# Mutating a nanobody against an ArsR family regulator

The target is an ArsR family transcriptional regulator from Dictyoglomus.

Target sequence: MPKKENYTALSDEALQNMSDILKILAHPLRIKLIFILAQNSATVSDLLKILNVRQPNLSQHLTLLKRVKLLKTKREGKSVYYQLSHPEIRDLLESINEITKEIQR

Starting nanobody: EVQLVESGGGVVQPGGSLRLSCAASGFNSSRVSNYWYRQAAGIERELIARIMSSGELYYVDSVKGRFTISRDNSENTMYLQMNSLRAEDTGLYYCAASIFDDVIQELVKYWGQGTLVTVSS

Predicted complex (target, then binder):
């Protein structure tokens, strides 16, 4: 029987925190935003040129991602640039994309 | 335009070393996942090394301890240092990158043309 000493268990709180992040990631527009912003920081104006969405919709998603600290902002002159706070999130999403390809063939 | 250009292949004796380069243009290689693959004759292309955007590294067991992947961000170039080369390392070596393409709005793997490495006595 293996010993249980020195385990790092996933507490109920840790499981809930993980679930909350996964729910935030579970949206196609937010997935696109993460890939775009991981590769280049961008203003809202930049993102509107790339994405076919209205500004209030885009702003809601950016605000949500920033509130949960998946994005951060940097002001340069009059412009506010969004950027990815944790590069690991891109890597996670890339892994999920590879899994989806395997499932679909 | 996204481009990846490999260089540094050649003929080397067993036990020798080579350094492969993958020069990238049209994207920032430090912000995406970068890969080295190799393809021996008659075999499917095999992932041998990867550096994730976070810097996390992967090596296939057959090259661990002999090959080292690295990036030079100032030159937008990835490298594969290959030491203690063996005959079974012979093949066509490709670099690749997984890039989110803004136009088609998909994650796409882009490939170089390959550089030939031959390990023979």
């Amino acid at each position: 029987m293996p010993k249980k000493e020195n385990y790092t268990a996933l507490s109920d709180e840790a499981l809930q925190n993980m679930s909350d992040i996964l729910k935030i990631l579970a949206h196609p527009l937010r997935i696109k935003l993460i890939f775009i912003l991981a590769q280049n920081s961008a203003t809202v104006s930049d993102l509107l040129k790339i994405l076919n969405v209205r500004q209030p919709n885009l702003s809601q998603h950016l605000t949500l991602l920033k509130r949960v600290k998946l994005l951060k902002t940097k002001r340069e002159g009059k412009s506010v640039y969004y950027q990815l706070s944790h590069p690991e999130i891109r890597d996670l999403l890339e892994s999920i994309n590879e899994i989806t390809k395997e499932i679909q063939r | 335009e996204v481009q990846l250009v490999e260089s540094g292949g050649g003929v080397v004796q067993p036990g020798g070393s080579l350094r492969l380069s993958c020069a990238a243009s049209g994207f920032n290689s430090s912000r995406v996942s970068n890969y080295w693959y190799r393809q021996a004759a008659g075999i499917e292309r095999e992932l041998i090394a990867r550096i994730m955007s976070s810097g996390e590294l992967y090596y296939v067991d057959s090259v661990k301890g002999r090959f080292t992947i690295s990036r030079d961000n100032s030159e937008n170039t990835m490298y594969l240092q290959m030491n203690s080369l063996r005959a079974e390392d012979t093949g066509l070596y490709y670099c690749a990158a997984s890039i989110f393409d803004d136009v088609i709005q998909e994650l796409v793997k882009y490939w170089g043309q390959g550089t030939l490495v031959t390990v023979s006595s």

Every structure and binding outcome here is a computer prediction rather than a measurement.

## Phe100 to Tyr

The nanobody's Phe100, in CDR3, rests against target Lys32, Phe35 and Ile36, and its backbone hydrogen-bonds to Gln39. What does adding tyrosine's hydroxyl do?

It is predicted to diminish binding, so the starting design remains the running best. The mutant cannot be placed reliably on the target, leaving the cause unclear.

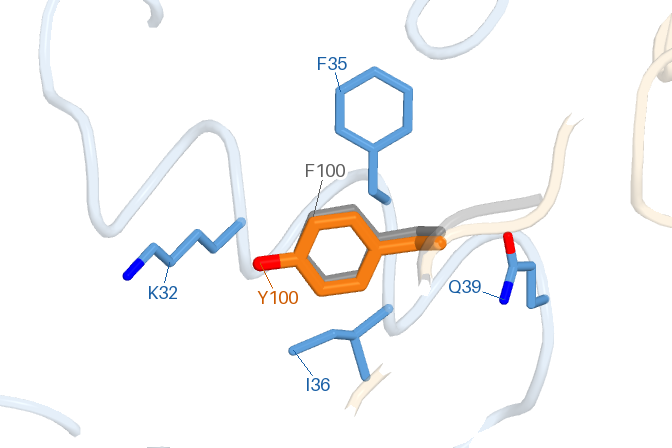
Phe100 to Tyr, with the old side chain gray, the new one orange, and target Lys32, Phe35, Ile36 and Gln39 blue. Throughout, dashed lines are the polar contacts of just the one model drawn; only those that persist from model to model count as bonds in the text.

## Ser98 to Asn

Ser98 in CDR3 hydrogen-bonds to target Glu94 and, through its backbone, to Arg90. How does the larger asparagine compare?

Predicted binding is about the same, and serine stays. Asparagine keeps both bonds, and its added packing against Glu94 apparently counts for little.

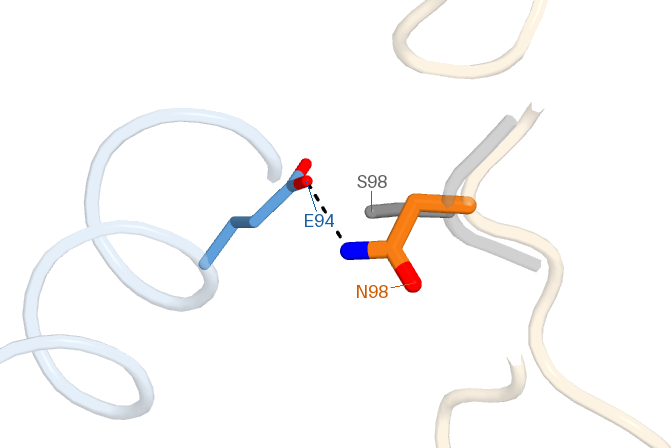
Ser98 to Asn beside target Glu94.

## Ser33 to Tyr

Ser33 in CDR1 also hydrogen-bonds to target Glu94. Can tyrosine's hydroxyl do the same job?

Predicted binding is much weaker, and the mutation is dropped. No dependable complex emerges, but a bulky ring may not fit where serine reaches the carboxylate.

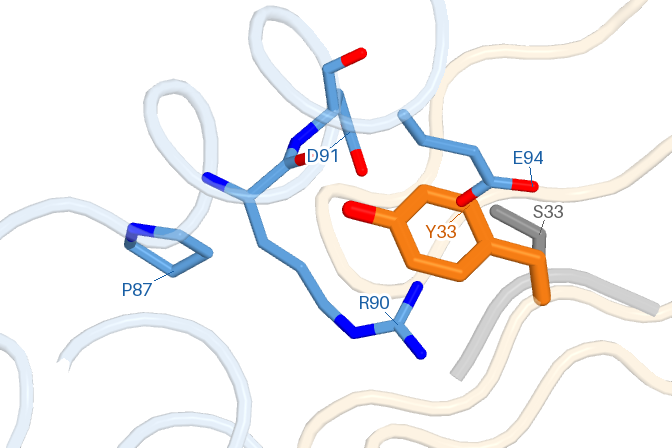
Ser33 to Tyr, overlaid on the running best's pose, with target Pro87, Arg90, Asp91 and Glu94.

## Met52 to Arg

Met52 in CDR2 lies against target Asp91. What happens with a positively charged arginine here?

The mutation is predicted to boost binding and joins the running best. Arginine still touches target Asp91, and adds a salt bridge to Glu94 and a hydrogen bond to Ser95. Matching this acidic surface seems to outweigh two lost hydrogen bonds, from the nanobody's Tyr35 to Glu94 and from its Ser54 backbone to Asp91.

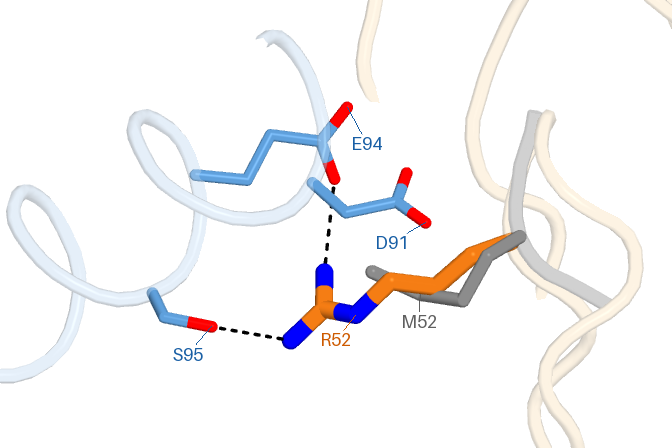
Met52 to Arg with target Asp91, Glu94 and Ser95.

## Ser53 to Ala

Next along CDR2, Ser53 hydrogen-bonds to target Asp91. What if alanine removes its hydroxyl?

Predicted binding is stronger, and Ala53 is carried forward. It only grazes target Pro87, Arg90 and Asp91, so the contacts do not explain the gain.

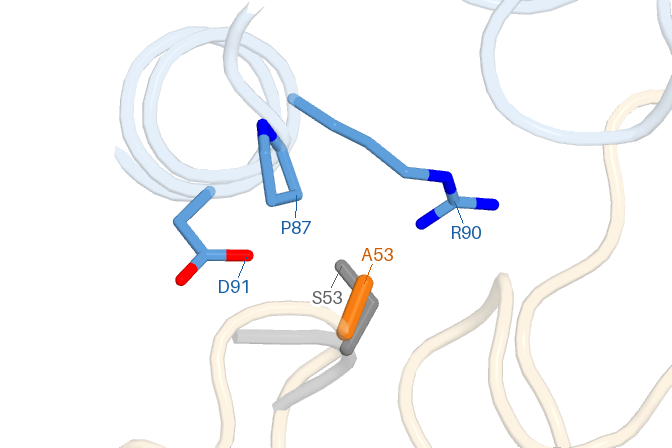
Ser53 to Ala near target Pro87, Arg90 and Asp91.

## Ser98 to Asn, Ile99 to Val and Asp102 to Leu

In CDR3, Ser98 makes a backbone hydrogen bond to target Arg90, Ile99 brushes target Gln39 and Arg90, and Asp102 sits against target Ile50. How do asparagine, valine and leucine fare in their respective places?

Together they are predicted to boost binding, and all three enter the running best. Asn98 and Val99 keep the old contacts, while Leu102 reaches target Ile36 as well as Ile50. Replacing a charge with hydrocarbon beside isoleucines plausibly helps, though this mutant cannot separate the three effects.

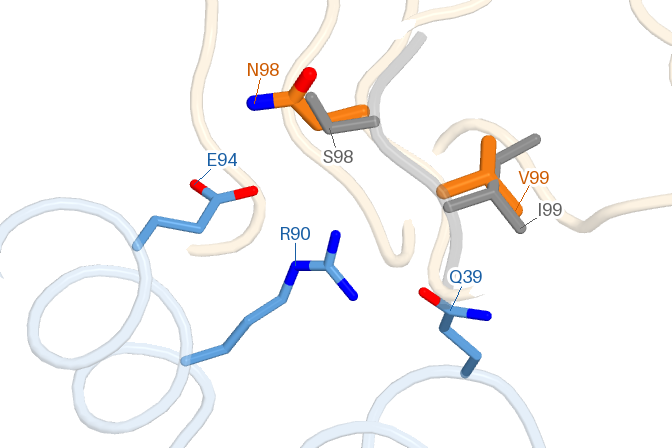
Ser98 to Asn and Ile99 to Val with target Gln39, Arg90 and Glu94.

## Ser54 to Asp, Phe100 to Glu and Leu107 to Ile

Ser54 in CDR2 touches target Glu88 and hydrogen-bonds to Asp91. In CDR3, Phe100 covers target Lys32, Phe35 and Ile36, and Leu107 also meets Phe35. What comes of aspartate at 54, glutamate at 100 and isoleucine at 107?

Predicted binding falls sharply, and none is kept. With no trustworthy bound structure, the blame is uncertain. Asp54 could repel its acidic neighbors, and Glu100 would put a charge on a largely hydrophobic patch.

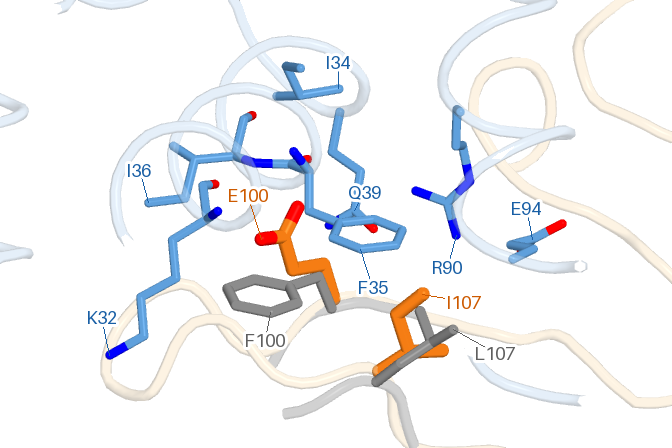
Phe100 to Glu and Leu107 to Ile, overlaid on the running best's pose, with target residues including Lys32, Phe35, Ile36 and Glu94.

## Arg31 to Lys

Arg31 in CDR1 leans on target Gln39 and hydrogen-bonds to the backbone of Ala38. Does it matter if lysine supplies the positive charge?

Predicted binding hardly moves, so arginine stays. Lysine keeps the Gln39 contact but loses the hydrogen bond, which therefore looks dispensable.

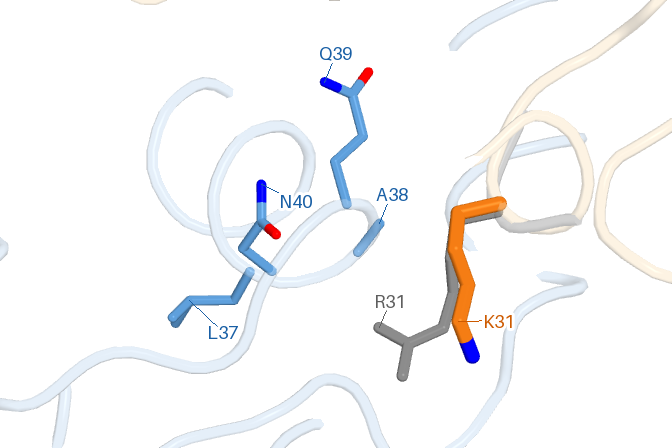
Arg31 to Lys alongside target Leu37, Ala38, Gln39 and Asn40.

## Leu102 to Val

The nanobody's Leu102 spans target Ile36 and Ile50. What does shortening it to valine do?

Binding is predicted to hold steady, and leucine is retained. Valine touches only Ile50, suggesting that a hydrophobic residue here need not reach Ile36.

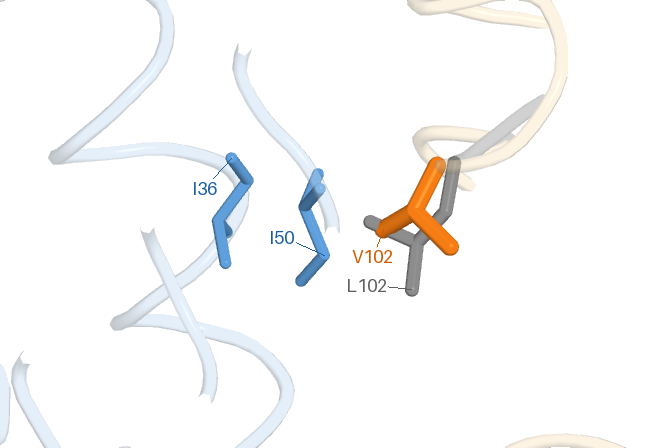
Leu102 to Val with target Ile36 and Ile50.

## Phe100 to Tyr in a new background

The nanobody's Phe100 still contacts target Lys32, Phe35, Ile36 and Gln39, but CDR2 and CDR3 have since changed. How does tyrosine fare now?

This time predicted binding is essentially unchanged, and phenylalanine stays. Tyrosine loses Lys32 but keeps the other contacts, while the nanobody's Ser54 picks up target Pro87. The cost of this mutation appears to depend on the surrounding sequence.

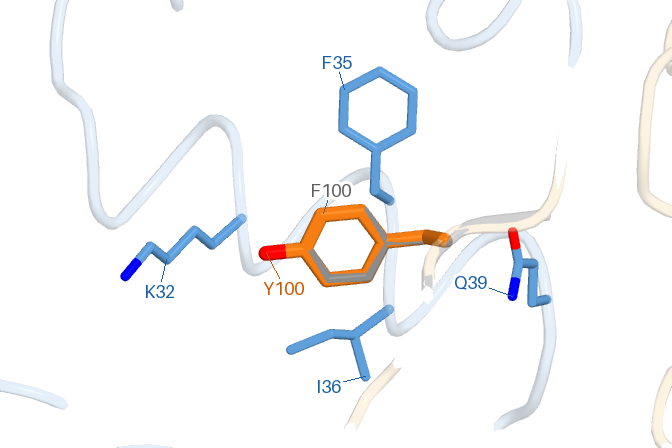
Phe100 to Tyr among target Lys32, Phe35, Ile36 and Gln39.

## Ser54 to Asn, Asn98 to Gln and Gln105 to Ile

These nanobody residues all make hydrogen bonds: Ser54 to target Asp91, the Asn98 backbone to target Arg90, and Gln105 in CDR3 to target Lys32 and the Ile50 backbone. What if they become asparagine, glutamine and isoleucine?

The combination is predicted to diminish binding greatly and is discarded. Gln98 keeps its backbone bond, but Asn54 merely skims target Glu88 and Asp91, and Ile105 touches target Lys32 and Ile50 without bonding. The missing hydrogen bonds at either site could be responsible.

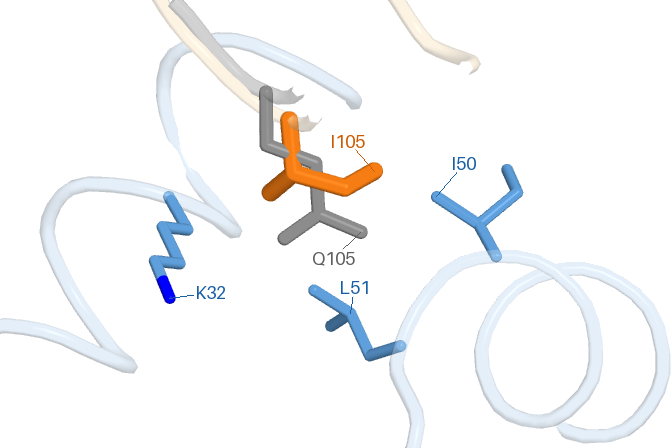
Gln105 to Ile with target Lys32, Ile50 and Leu51.

## Leu107 to Tyr

Leu107 in CDR3 nestles against target Phe35. Would tyrosine suit that aromatic neighbor?

Predicted binding is far weaker, so leucine remains. The mutant has no convincing bound arrangement; perhaps the larger, more polar side chain cannot be accommodated.

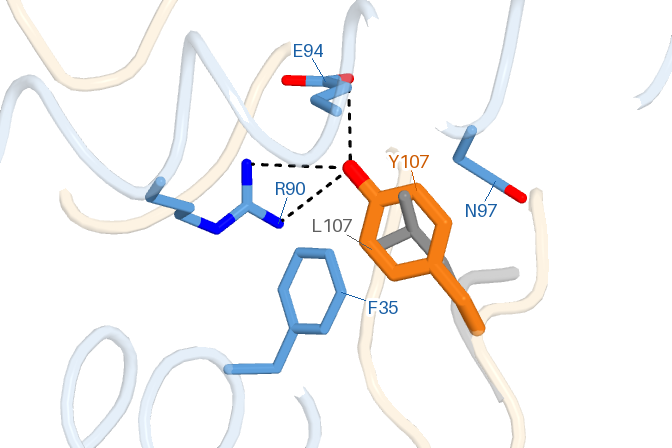
Leu107 to Tyr, overlaid on the running best's pose, with target Phe35, Arg90, Glu94 and Asn97.

## Arg52 to Gly

In the running best, Arg52 forms salt bridges with target Glu94 and Glu98, hydrogen-bonds to Ser95 and touches Asp91. What happens when glycine removes the side chain?

Binding is predicted to weaken, and arginine is kept. Glycine scarcely reaches Asp91. The nanobody's Ser54 gains contacts with target Pro87 and Asp91, and its Asn98 bonds to Glu94, but these apparently cannot replace arginine's interactions.

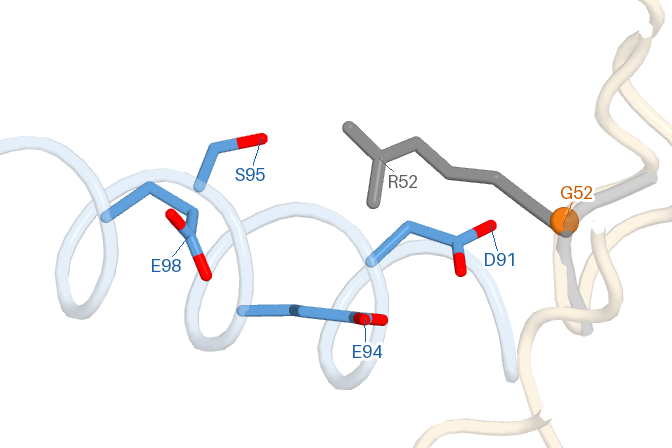
Arg52 to Gly with target Asp91, Glu94, Ser95 and Glu98.

## Ser30 to Asn, Arg31 to Lys and Phe100 to Tyr

In CDR1, Ser30 has no lasting target contact, and Arg31 meets target Ala38 and Gln39. Phe100 in CDR3 occupies the patch around target Phe35. What does asparagine at 30 do alongside lysine at 31 and tyrosine at 100?

Predicted binding stays level, and the running best stands. Asn30 makes no stable contact either, Lys31 loses the Ala38 bond, and Tyr100 loses target Lys32. Even together, these losses seem tolerable.

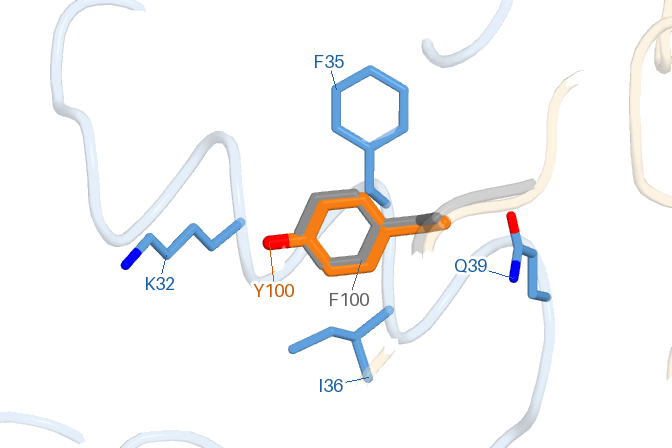
The Phe100 to Tyr mutation of this mutant, with target Lys32, Phe35, Ile36 and Gln39.

## Arg31 to Thr

The nanobody's Arg31 reaches target Ala38 and Gln39 with a long, charged side chain. How does short, neutral threonine compare?

It makes little difference to predicted binding and is not adopted. Threonine keeps Gln39 and trades the Ala38 bond for a backbone bond to target Arg90. The nanobody's Ser54 and Asn98 gain contacts with target Pro87 and Glu94, respectively. Position 31 seems not to need a charge.

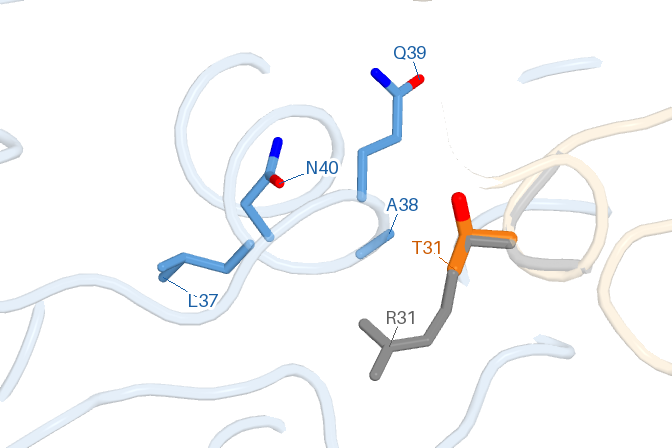
Arg31 to Thr beside target Leu37, Ala38, Gln39 and Asn40.

## Ser54 to Tyr

Ser54 in CDR2 sits by target Glu88 and hydrogen-bonds to Asp91. What does tyrosine's ring change?

The mutant is predicted to bind much more weakly and is set aside. Tyrosine lies against target Pro87 and Glu88 but bonds to Asp91 only through its backbone. The nanobody's Tyr35 and Asn98 gain bonds to target Glu94, and its Arg31 switches its bond from target Ala38 to Gln39. These added contacts may matter less than serine's compact fit against Asp91.

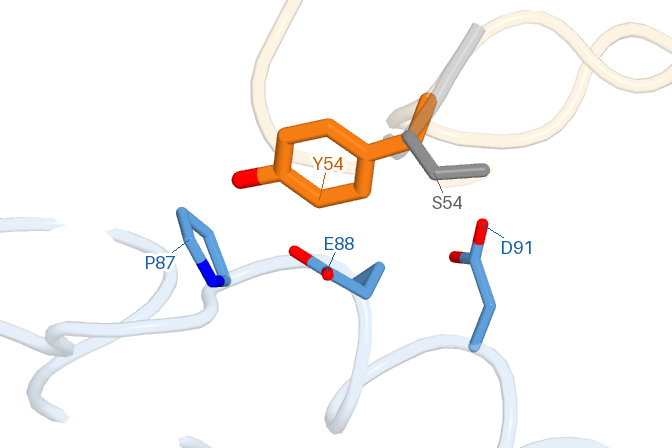
Ser54 to Tyr with target Pro87, Glu88 and Asp91.

## Gln105 to Arg

Gln105 in CDR3 hydrogen-bonds to target Lys32 and the backbone of Ile50. Can arginine take its place?

The swap is predicted to diminish binding severely, so glutamine stays. Arginine keeps the Ile50 bond but loses Lys32. The likely reason is that glutamine both donates and accepts hydrogen bonds, whereas arginine's side chain only donates and brings a positive charge near lysine.

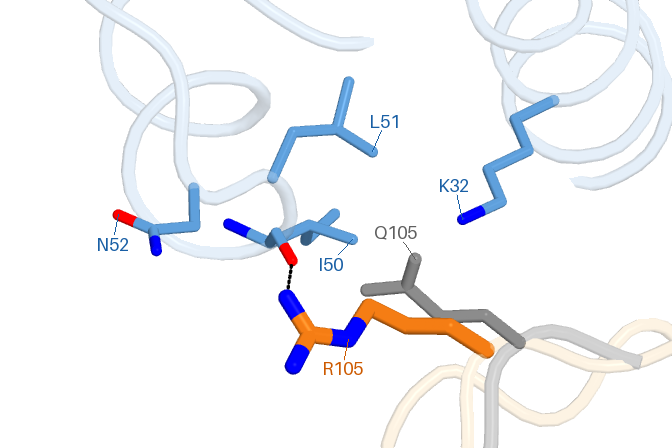
Gln105 to Arg with target Lys32, Ile50, Leu51 and Asn52.

## The final design and what the target wants

The best design carries Met52 to Arg, Ser53 to Ala, Ser98 to Asn, Ile99 to Val and Asp102 to Leu. Its predicted binding is far stronger than the starting nanobody's, with moderate confidence in the modelled interface.

Final nanobody: EVQLVESGGGVVQPGGSLRLSCAASGFNSSRVSNYWYRQAAGIERELIARIRASGELYYVDSVKGRFTISRDNSENTMYLQMNSLRAEDTGLYYCAANVFDLVIQELVKYWGQGTLVTVSS

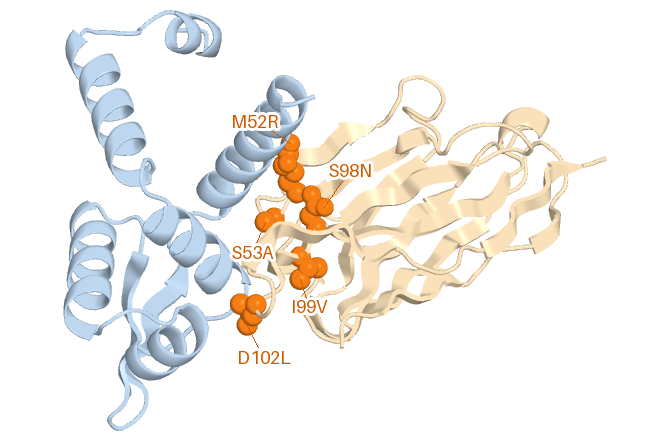
The final complex, with the target pale blue, the nanobody pale orange and side chains that differ from the start as orange spheres.

Along the target's acidic helical face, from Glu88 to Glu98, the predictions favor arginine at nanobody position 52 with small residues around it: Ala53, and hydrogen-bonding serines at 33 and 54. The nanobody's Glu56 remains near the like-charged target Asp91, a possible repulsion that is untested.

On the hydrophobic patch of target Phe35, Ile36 and Ile50, they favor an aromatic ring at nanobody position 100, leucine at 107, and leucine or valine at 102. Beside it, glutamine at 105 suits both target Lys32 and the Ile50 backbone. Nanobody position 31 is permissive, accepting arginine, lysine or threonine.

The predictions argue against tyrosine at 33, 54 or 107, arginine at 105, and removing the side chain at 52. Acidic residues at 54 and 100 also look risky, although that evidence comes only from a combined mutant.